# Mutations in a minibinder against a metagenomic diphosphohydrolase-domain protein

A tyrosine near the end of a target helix was the most distinctive residue of the site, with side chains from both binder helices gathered around it. The target was a dATP/dGTP diphosphohydrolase N-terminal domain-containing protein from metagenomes, possibly a single domain of it, and the binder had 77 residues.

Target sequence: MDEYDTLDSGDREQWESGMKRDVTEGKTLWHLVSSGPMLKRWAELMTRGAVKYGEDNWLHADSEEEYDRFRSSAYRHFMQWYYGLNPEEDHAAGVIFNLDGAEYVRERLNNE

Starting binder: DELDEDDPFLDAGAAYPGYSVRDVVEFLLQLREKIQANAGDEVLVAELRAIIRHERDYARRAYGPRVERYLRRFENV

Predicted structure:
Amino acid sequence: MDEYDTLDSGDREQWESGMKRDVTEGKTLWHLVSSGPMLKRWAELMTRGAVKYGEDNWLHADSEEEYDRFRSSAYRHFMQWYYGLNPEEDHAAGVIFNLDGAEYVRERLNNE
Amino acid sequence: DELDEDDPFLDAGAAYPGYSVRDVVEFLLQLREKIQANAGDEVLVAELRAIIRHERDYARRAYGPRVERYLRRFENV
């Protein structure tokens, strides 16, 4: 190996791979949620729901009635998950979707 | 025992995924099946009956009077 190889032999690749990848103190580490199975399963559930009515239909929710419906749906999915009812449906993902929807509406109600 | 009617009310207002009257009624039917399969487990049966009553009462408030034709089957739980 001659003395000219240090810059040429992957200068760009080593420079990029040598960068501290992602941990910055105090910042949210979004990649941590992708280590478990539920981020994907949540997205798959939302994809099935979007096919008929569009990707963001749930974002139009803005009322106390809709807030209560999201909470009730989360409760039903949690019970189905806990007691093993209808086990072919992904109830754990259903809980996540409906809790997120409920919190989305709650934040809108607080800002109005 | 299956809720497979052509009544459009079951799926009306499904602007949000998983939000229909059909979803609620199917949940109640699943609870009833679980009760029937576990009749000797008094603690579980009591818990499931309380859930049915809670969700039936919610559905009456949430979906208006037309839902009653689907909820009458859960009146004596």

That tyrosine, Tyr83, lay beside the target's Met79, Gln80 and Leu85. The binder's helices also reached target Tyr75, Arg76 and Arg69, while the loop preceding helix 1 extended to Asn57, Trp58 and Phe97. All structures and outcomes were computed, so each change in binding is a prediction rather than a measurement. Every variant was built from and compared with the best design so far, called the reference. Mutation labels refer to the binder.

## H54M + E55M + A62Q

This variant ranked worse than the starting design. In helix 2, His54 and Glu55 had packed on target Tyr75, Glu55 had formed a salt bridge with Arg76, and the Ala62 backbone had hydrogen-bonded to Arg69. The variant could not be placed confidently. Methionine cannot form a salt bridge, a plausible cost, though no mutation was isolated.

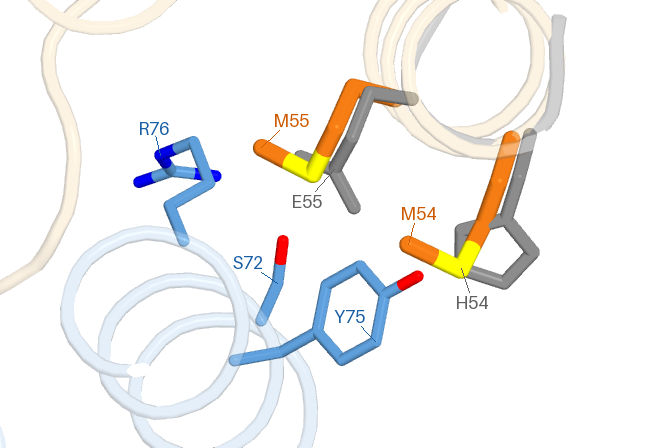
E55M and H54M, laid onto the earlier pose near Ser72, Tyr75 and Arg76, with old side chains gray, new ones orange and target residues blue. Only one of the repeated predictions is pictured each time, with dashes for its possible hydrogen bonds; the text follows the consensus of the predictions, so the two can differ.

## A15Q + Y16T + K34V

These mutations gave a predicted loss. In the loop, the Ala15 backbone had bonded to target Asn57, while Tyr16 had packed on Asn57, Trp58 and Glu66 and hydrogen-bonded to Glu66. Lys34, in helix 1, had touched target Leu85 and bonded to the Tyr83 backbone. No reliable pose emerged. Threonine lacks the ring and valine the amine, so either end of the interface may have suffered.

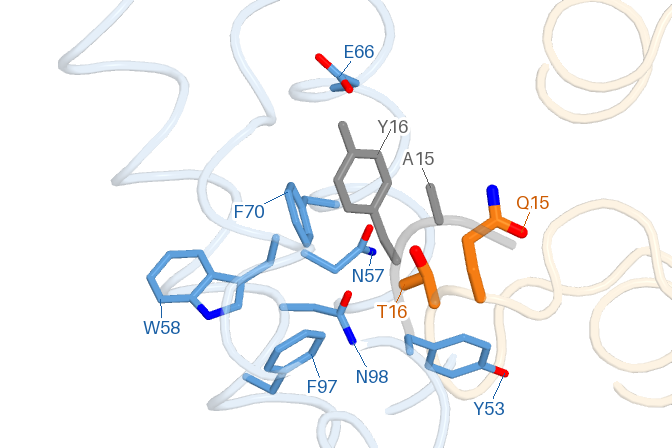
Y16T and A15Q near target Asn57, Trp58, Glu66 and Phe97.

## F27H

F27H scored below the reference. From helix 1, Phe27 had packed against target Arg76, Met79, Gln80 and Leu85. Histidine left the complex uncertain, suggesting that a smaller, more polar ring suited this largely nonpolar contact poorly.

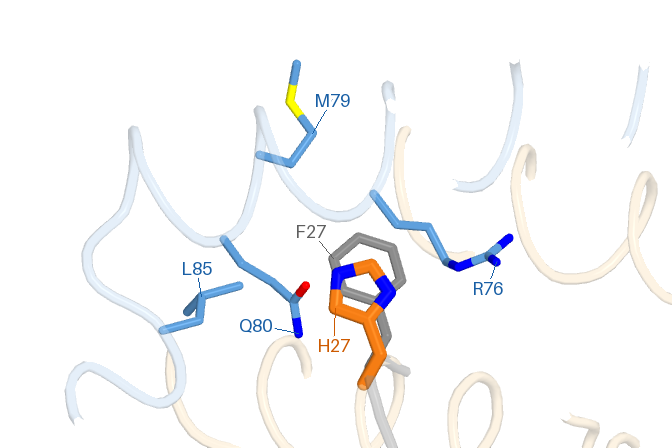
F27H, laid onto the earlier pose beside target Arg76, Met79, Gln80 and Leu85.

## A15I

A15I was predicted to be tolerated, ranking about level with the reference, and was not retained. Isoleucine kept this loop position's hydrogen bond to target Asn57, as expected for a bond made by the backbone. Binder Tyr16 lost its packing on Asn57 and its bond to Glu66 with no evident net cost.

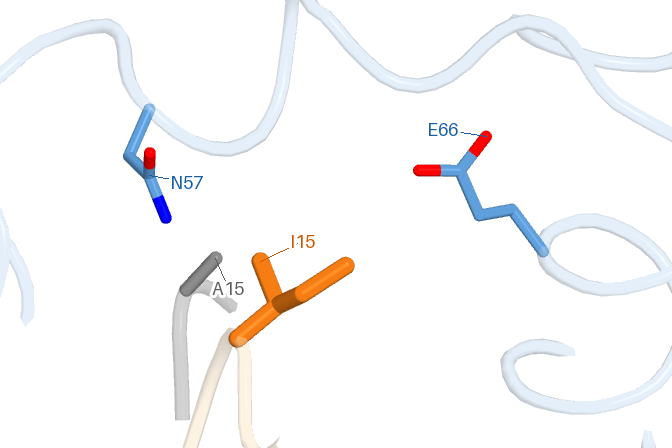
A15I with target Asn57 and Glu66.

## Y16W + V24M + E47L

The combination was predicted to diminish binding. Besides replacing the loop tyrosine, it altered Val24 in helix 1, which had packed on target Arg76, and Glu47 in helix 2, which had hydrogen-bonded to Tyr83. The new pose was unreliable. Leucine cannot make that bond, and the bulkier tryptophan or methionine may also have fitted poorly.

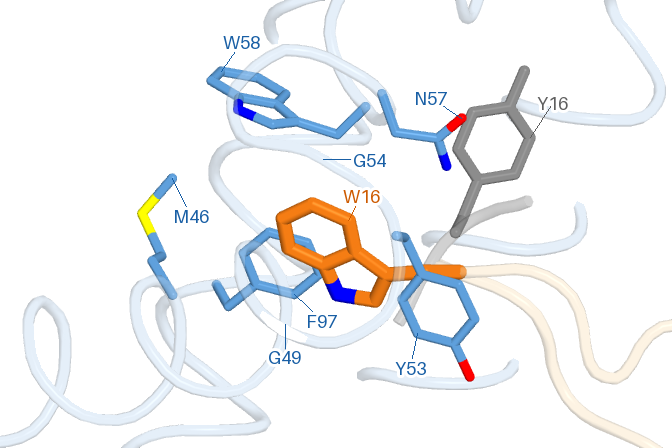
Y16W near target Tyr53, Asn57, Trp58 and Phe97.

## Y16V

Y16V alone ranked worse, and the starting design remained the reference. No dependable pose replaced the tyrosine's contacts with target Asn57, Trp58 and Glu66. Short, branched valine probably could not span the same surface. Because A15I had shed the Glu66 bond harmlessly, the ring's packing may have mattered more than its hydroxyl.

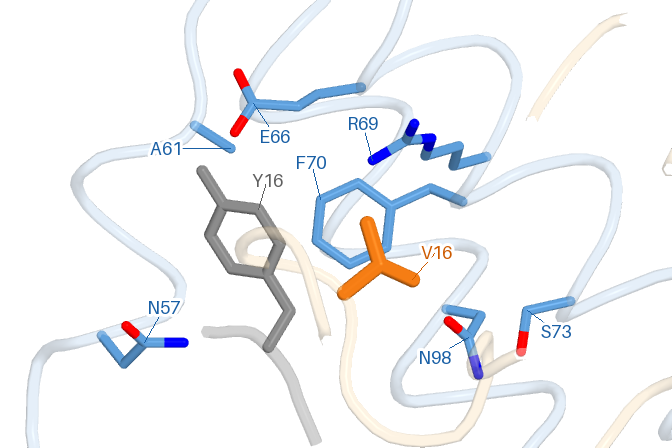
Y16V near target Asn57, Glu66, Arg69 and Phe70.

## G40D

G40D produced a large predicted gain and became the reference. Position 40, in the loop between the binder's helices, had no persistent target contact before or after, so contacts did not explain the result. Aspartate may have restricted the loop's flexibility or stabilized the start of helix 2.

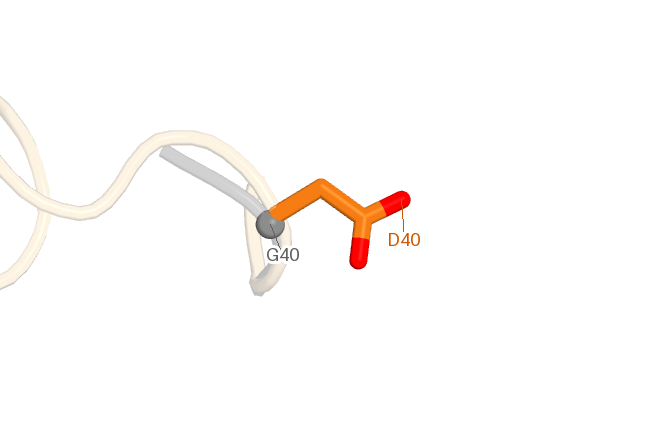
G40D, with no target residue close enough to be drawn.

## L44H

L44H ranked far worse than the new reference. Leu44, early in helix 2, had packed on target Tyr83, whereas the histidine variant had no trustworthy pose. A polar imidazole was probably a poor substitute for an aliphatic side chain against that ring.

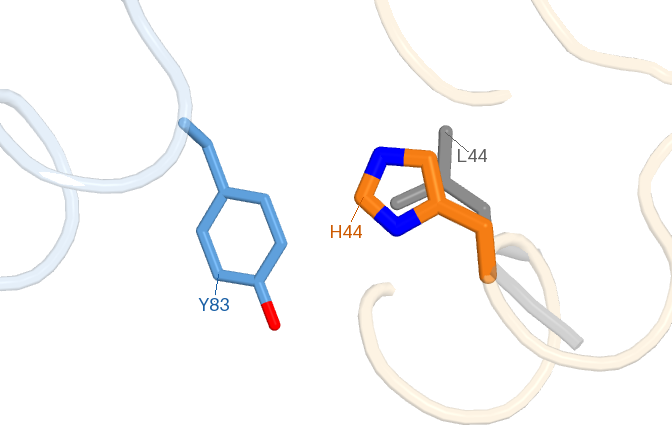
L44H, laid onto the earlier pose beside target Tyr83.

## Q30E

Q30E was predicted to be strongly damaging. Gln30, in helix 1, had hydrogen-bonded to target Gln80 and packed on Leu85. Glutamate kept the bond but not the packing, while binder Lys34 gained contact with Tyr83. These modest shifts hardly explained so large a loss. One possibility is the cost of partly burying a charge beside Leu85.

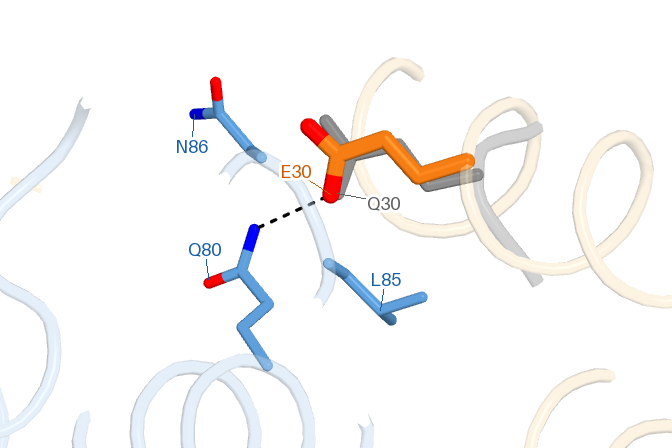
Q30E with target Gln80, Leu85 and Asn86.

## Y19L + L29A + D40G

This variant scored far below the reference. Loop residue Tyr19, initially against target Arg69 and Phe70, only grazed Ser73 and Arg76 in the reference. Leu29 in helix 1 and Asp40 had no lasting target contacts. The variant's placement was uncertain. Undoing the advantageous G40D was a likely contributor, although the other mutations may have added to the loss.

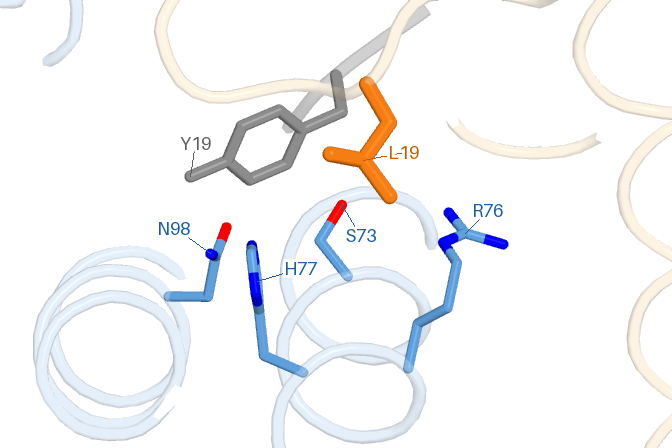
Y19L near target Ser73, Arg76, His77 and Asn98.

## L31I

L31I left predicted binding essentially unchanged and was not carried forward. Like leucine, isoleucine packed from helix 1 onto target Leu85, consistent with their similar size and hydrophobicity. Binder Phe27 lost contact with Leu85, and Gly18 its backbone bond to Ser73, without an apparent penalty.

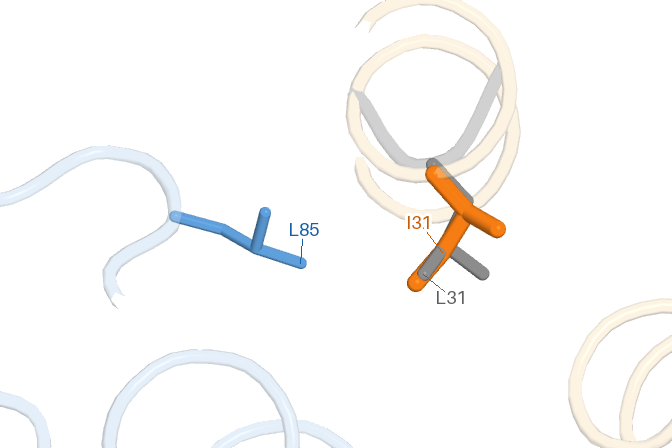
L31I beside target Leu85.

## L48Q

A large predicted loss followed L48Q. Leu48 had packed on target Tyr83, one helical turn from binder Leu44, and glutamine yielded no convincing pose. Together with L44H, this suggested that the ring needed nonpolar partners at these positions.

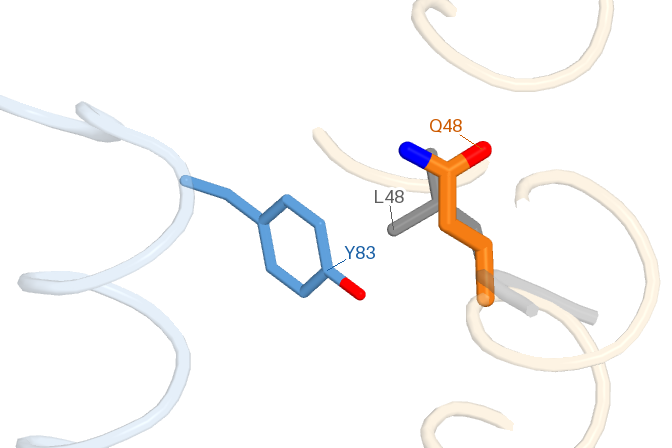
L48Q beside target Tyr83.

## Y58A

Y58A was predicted to diminish binding sharply. Tyr58, in helix 2, had packed on target Ser72, and the alanine variant could not be positioned reliably. Removing the ring may have left a gap at the interface or weakened the binder's own packing.

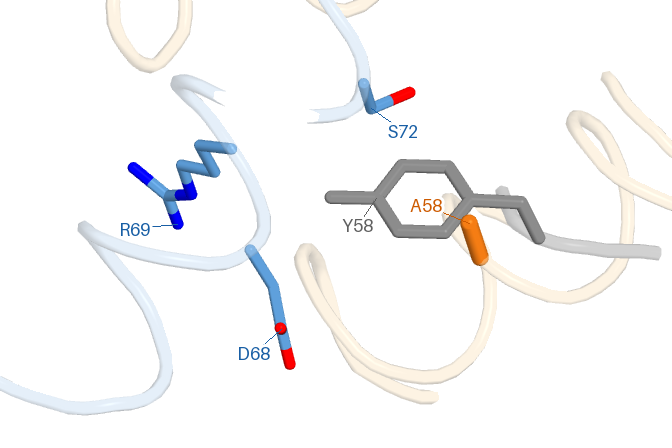
Y58A near target Asp68, Arg69 and Ser72.

## Y19D

Y19D ranked far better and joined G40D in the reference. Where tyrosine had brushed target Ser73 and Arg76, aspartate lightly touched these and Arg69. Binder Tyr63 lost its packing on Arg69. A negative charge near both arginines was plausibly more useful than a loosely engaged ring, although no salt bridge from Asp19 was seen in this variant.

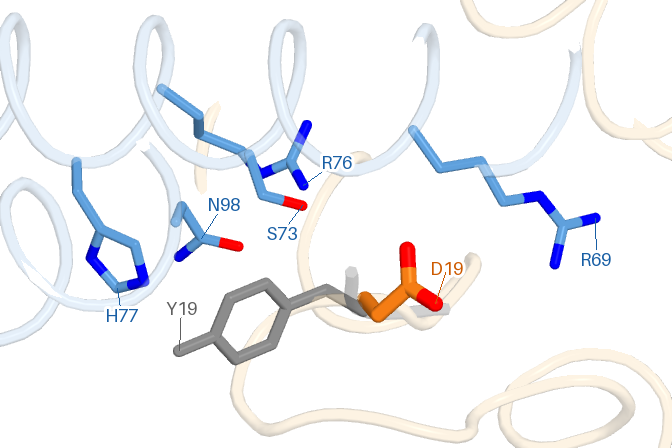
Y19D near target Arg69, Ser73, Arg76 and His77.

## E47V

E47V scored far below the updated reference. Glu47 had hydrogen-bonded from helix 2 to target Tyr83, and valine gave no credible pose. Valine cannot accept a hydrogen bond and is less suited to helices. The earlier loss with the E47L combination also fitted a need for a polar partner here.

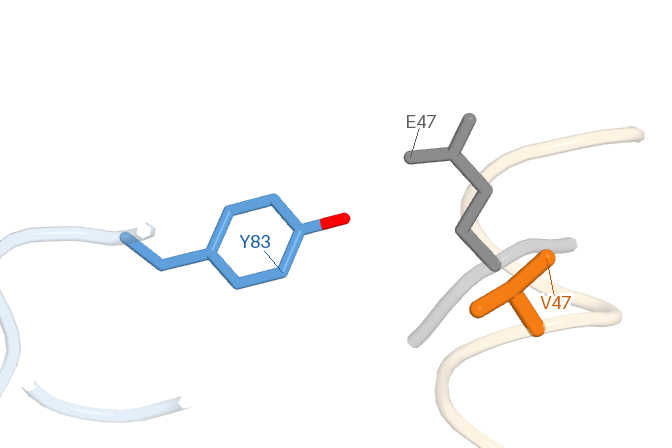
E47V beside target Tyr83.

## E5L + V45T + E47V

This combination also brought a large predicted loss. Neither Glu5, in the N-terminal loop, nor Val45, in helix 2, had consistently touched the target, while Glu47 had supplied the bond to Tyr83. The pose was again uncertain. E47V alone had been comparably damaging, so little could be learned about its companions, except that they did not rescue it.

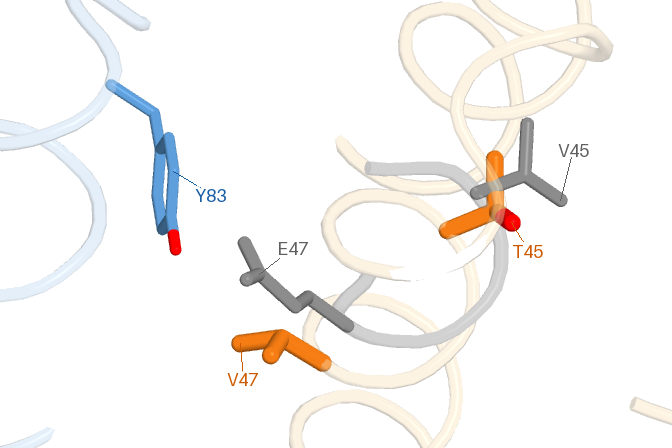
E47V and V45T with target Tyr83.

## Q30I

Q30I ranked far worse. Isoleucine preserved the packing on target Leu85 but lost the hydrogen bond to Gln80. Binder Phe27 and Leu31 also lost contact with Leu85, and Lys34 its bond to the Tyr83 backbone. Taken with Q30E, this suggested that the position needed a side chain both uncharged and able to hydrogen-bond.

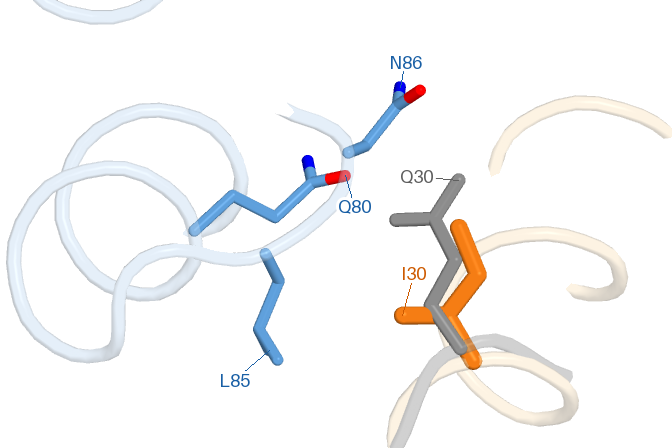
Q30I with target Gln80, Leu85 and Asn86.

## G18L + E55Q + Y63R

These mutations were predicted to be severely damaging. The backbone of loop residue Gly18 had bonded to target Arg76. In helix 2, Glu55 had packed on Tyr75 and paired with Arg76, while Tyr63 had only skimmed Arg69. No pose was well supported. Crowding by leucine, loss of the salt bridge and repulsion between arginines were all possible causes, but could not be separated.

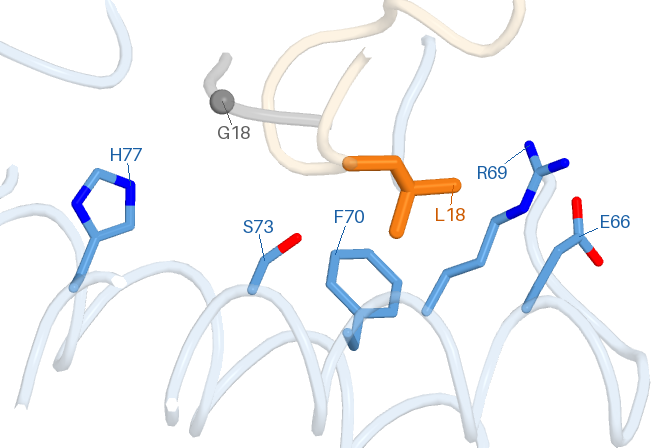
G18L, laid onto the earlier pose near target Glu66, Arg69, Phe70 and Ser73.

## V21P + Q36E + V43A

This variant scored above the reference and replaced it. Positions 21 and 36 in helix 1 and 43 in helix 2 made no stable target contacts before or after, but binder Asp19 gained a salt bridge with target Arg69. Proline at the start of helix 1 may have steadied the adjacent loop, and alanine favors helices, but no single mutation could be credited.

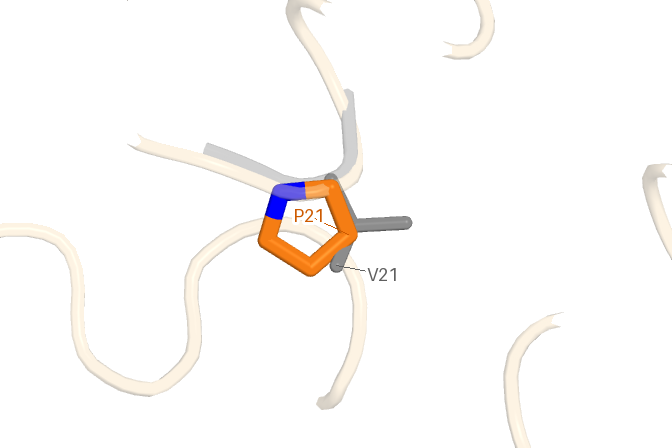
V21P, with no target residue close enough to be drawn.

## The final design

The best design carried Y19D + V21P + Q36E + G40D + V43A. It ranked far better than the start and had a confidently predicted interface.

Final binder: DELDEDDPFLDAGAAYPGDSPRDVVEFLLQLREKIEANADDEALVAELRAIIRHERDYARRAYGPRVERYLRRFENV

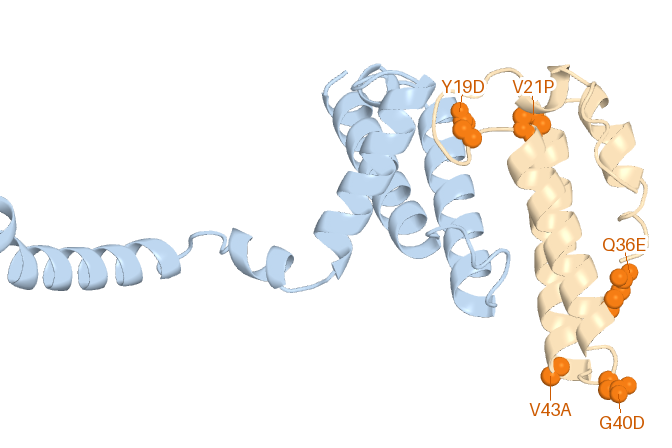
The final complex, with the target pale blue, the binder pale orange and side chains that differ from the start as orange spheres.

## What the predictions favored at this site

Around target Tyr83, the predictions favored nonpolar side chains at binder positions 44 and 48, alongside a hydrogen-bond acceptor, Glu47. The neighboring Met79, Gln80 and Leu85 surface suited the hydrophobic ring of Phe27, the neutral amide of Gln30, and leucine or isoleucine at 31. Binder Ile51 and Lys34 completed this patch, but neither was tested alone.

Near target Arg69 and Arg76, acidic partners appeared suitable. Aspartate was strongly favored over tyrosine at binder position 19, and Glu55 paired with Arg76, although it was only mutated in combinations. The binder's Tyr58 and Tyr16 were preferred to small replacements, the former against target Ser72 and the latter ending up against Trp58, Phe70 and Phe97. Binder Gly13, Ala15, Gly18 and Asp19 anchored the loop through backbone hydrogen bonds.

The changes to avoid, by these predictions, were adding polarity at 27, 44 or 48, shrinking the rings at 16 or 58, charging position 30, and removing the hydrogen-bonding groups at 30 or 47. The gains came from matching charge at a loosely engaged position and from mutations away from the interface, notably G40D, which may have helped hold the binder in shape.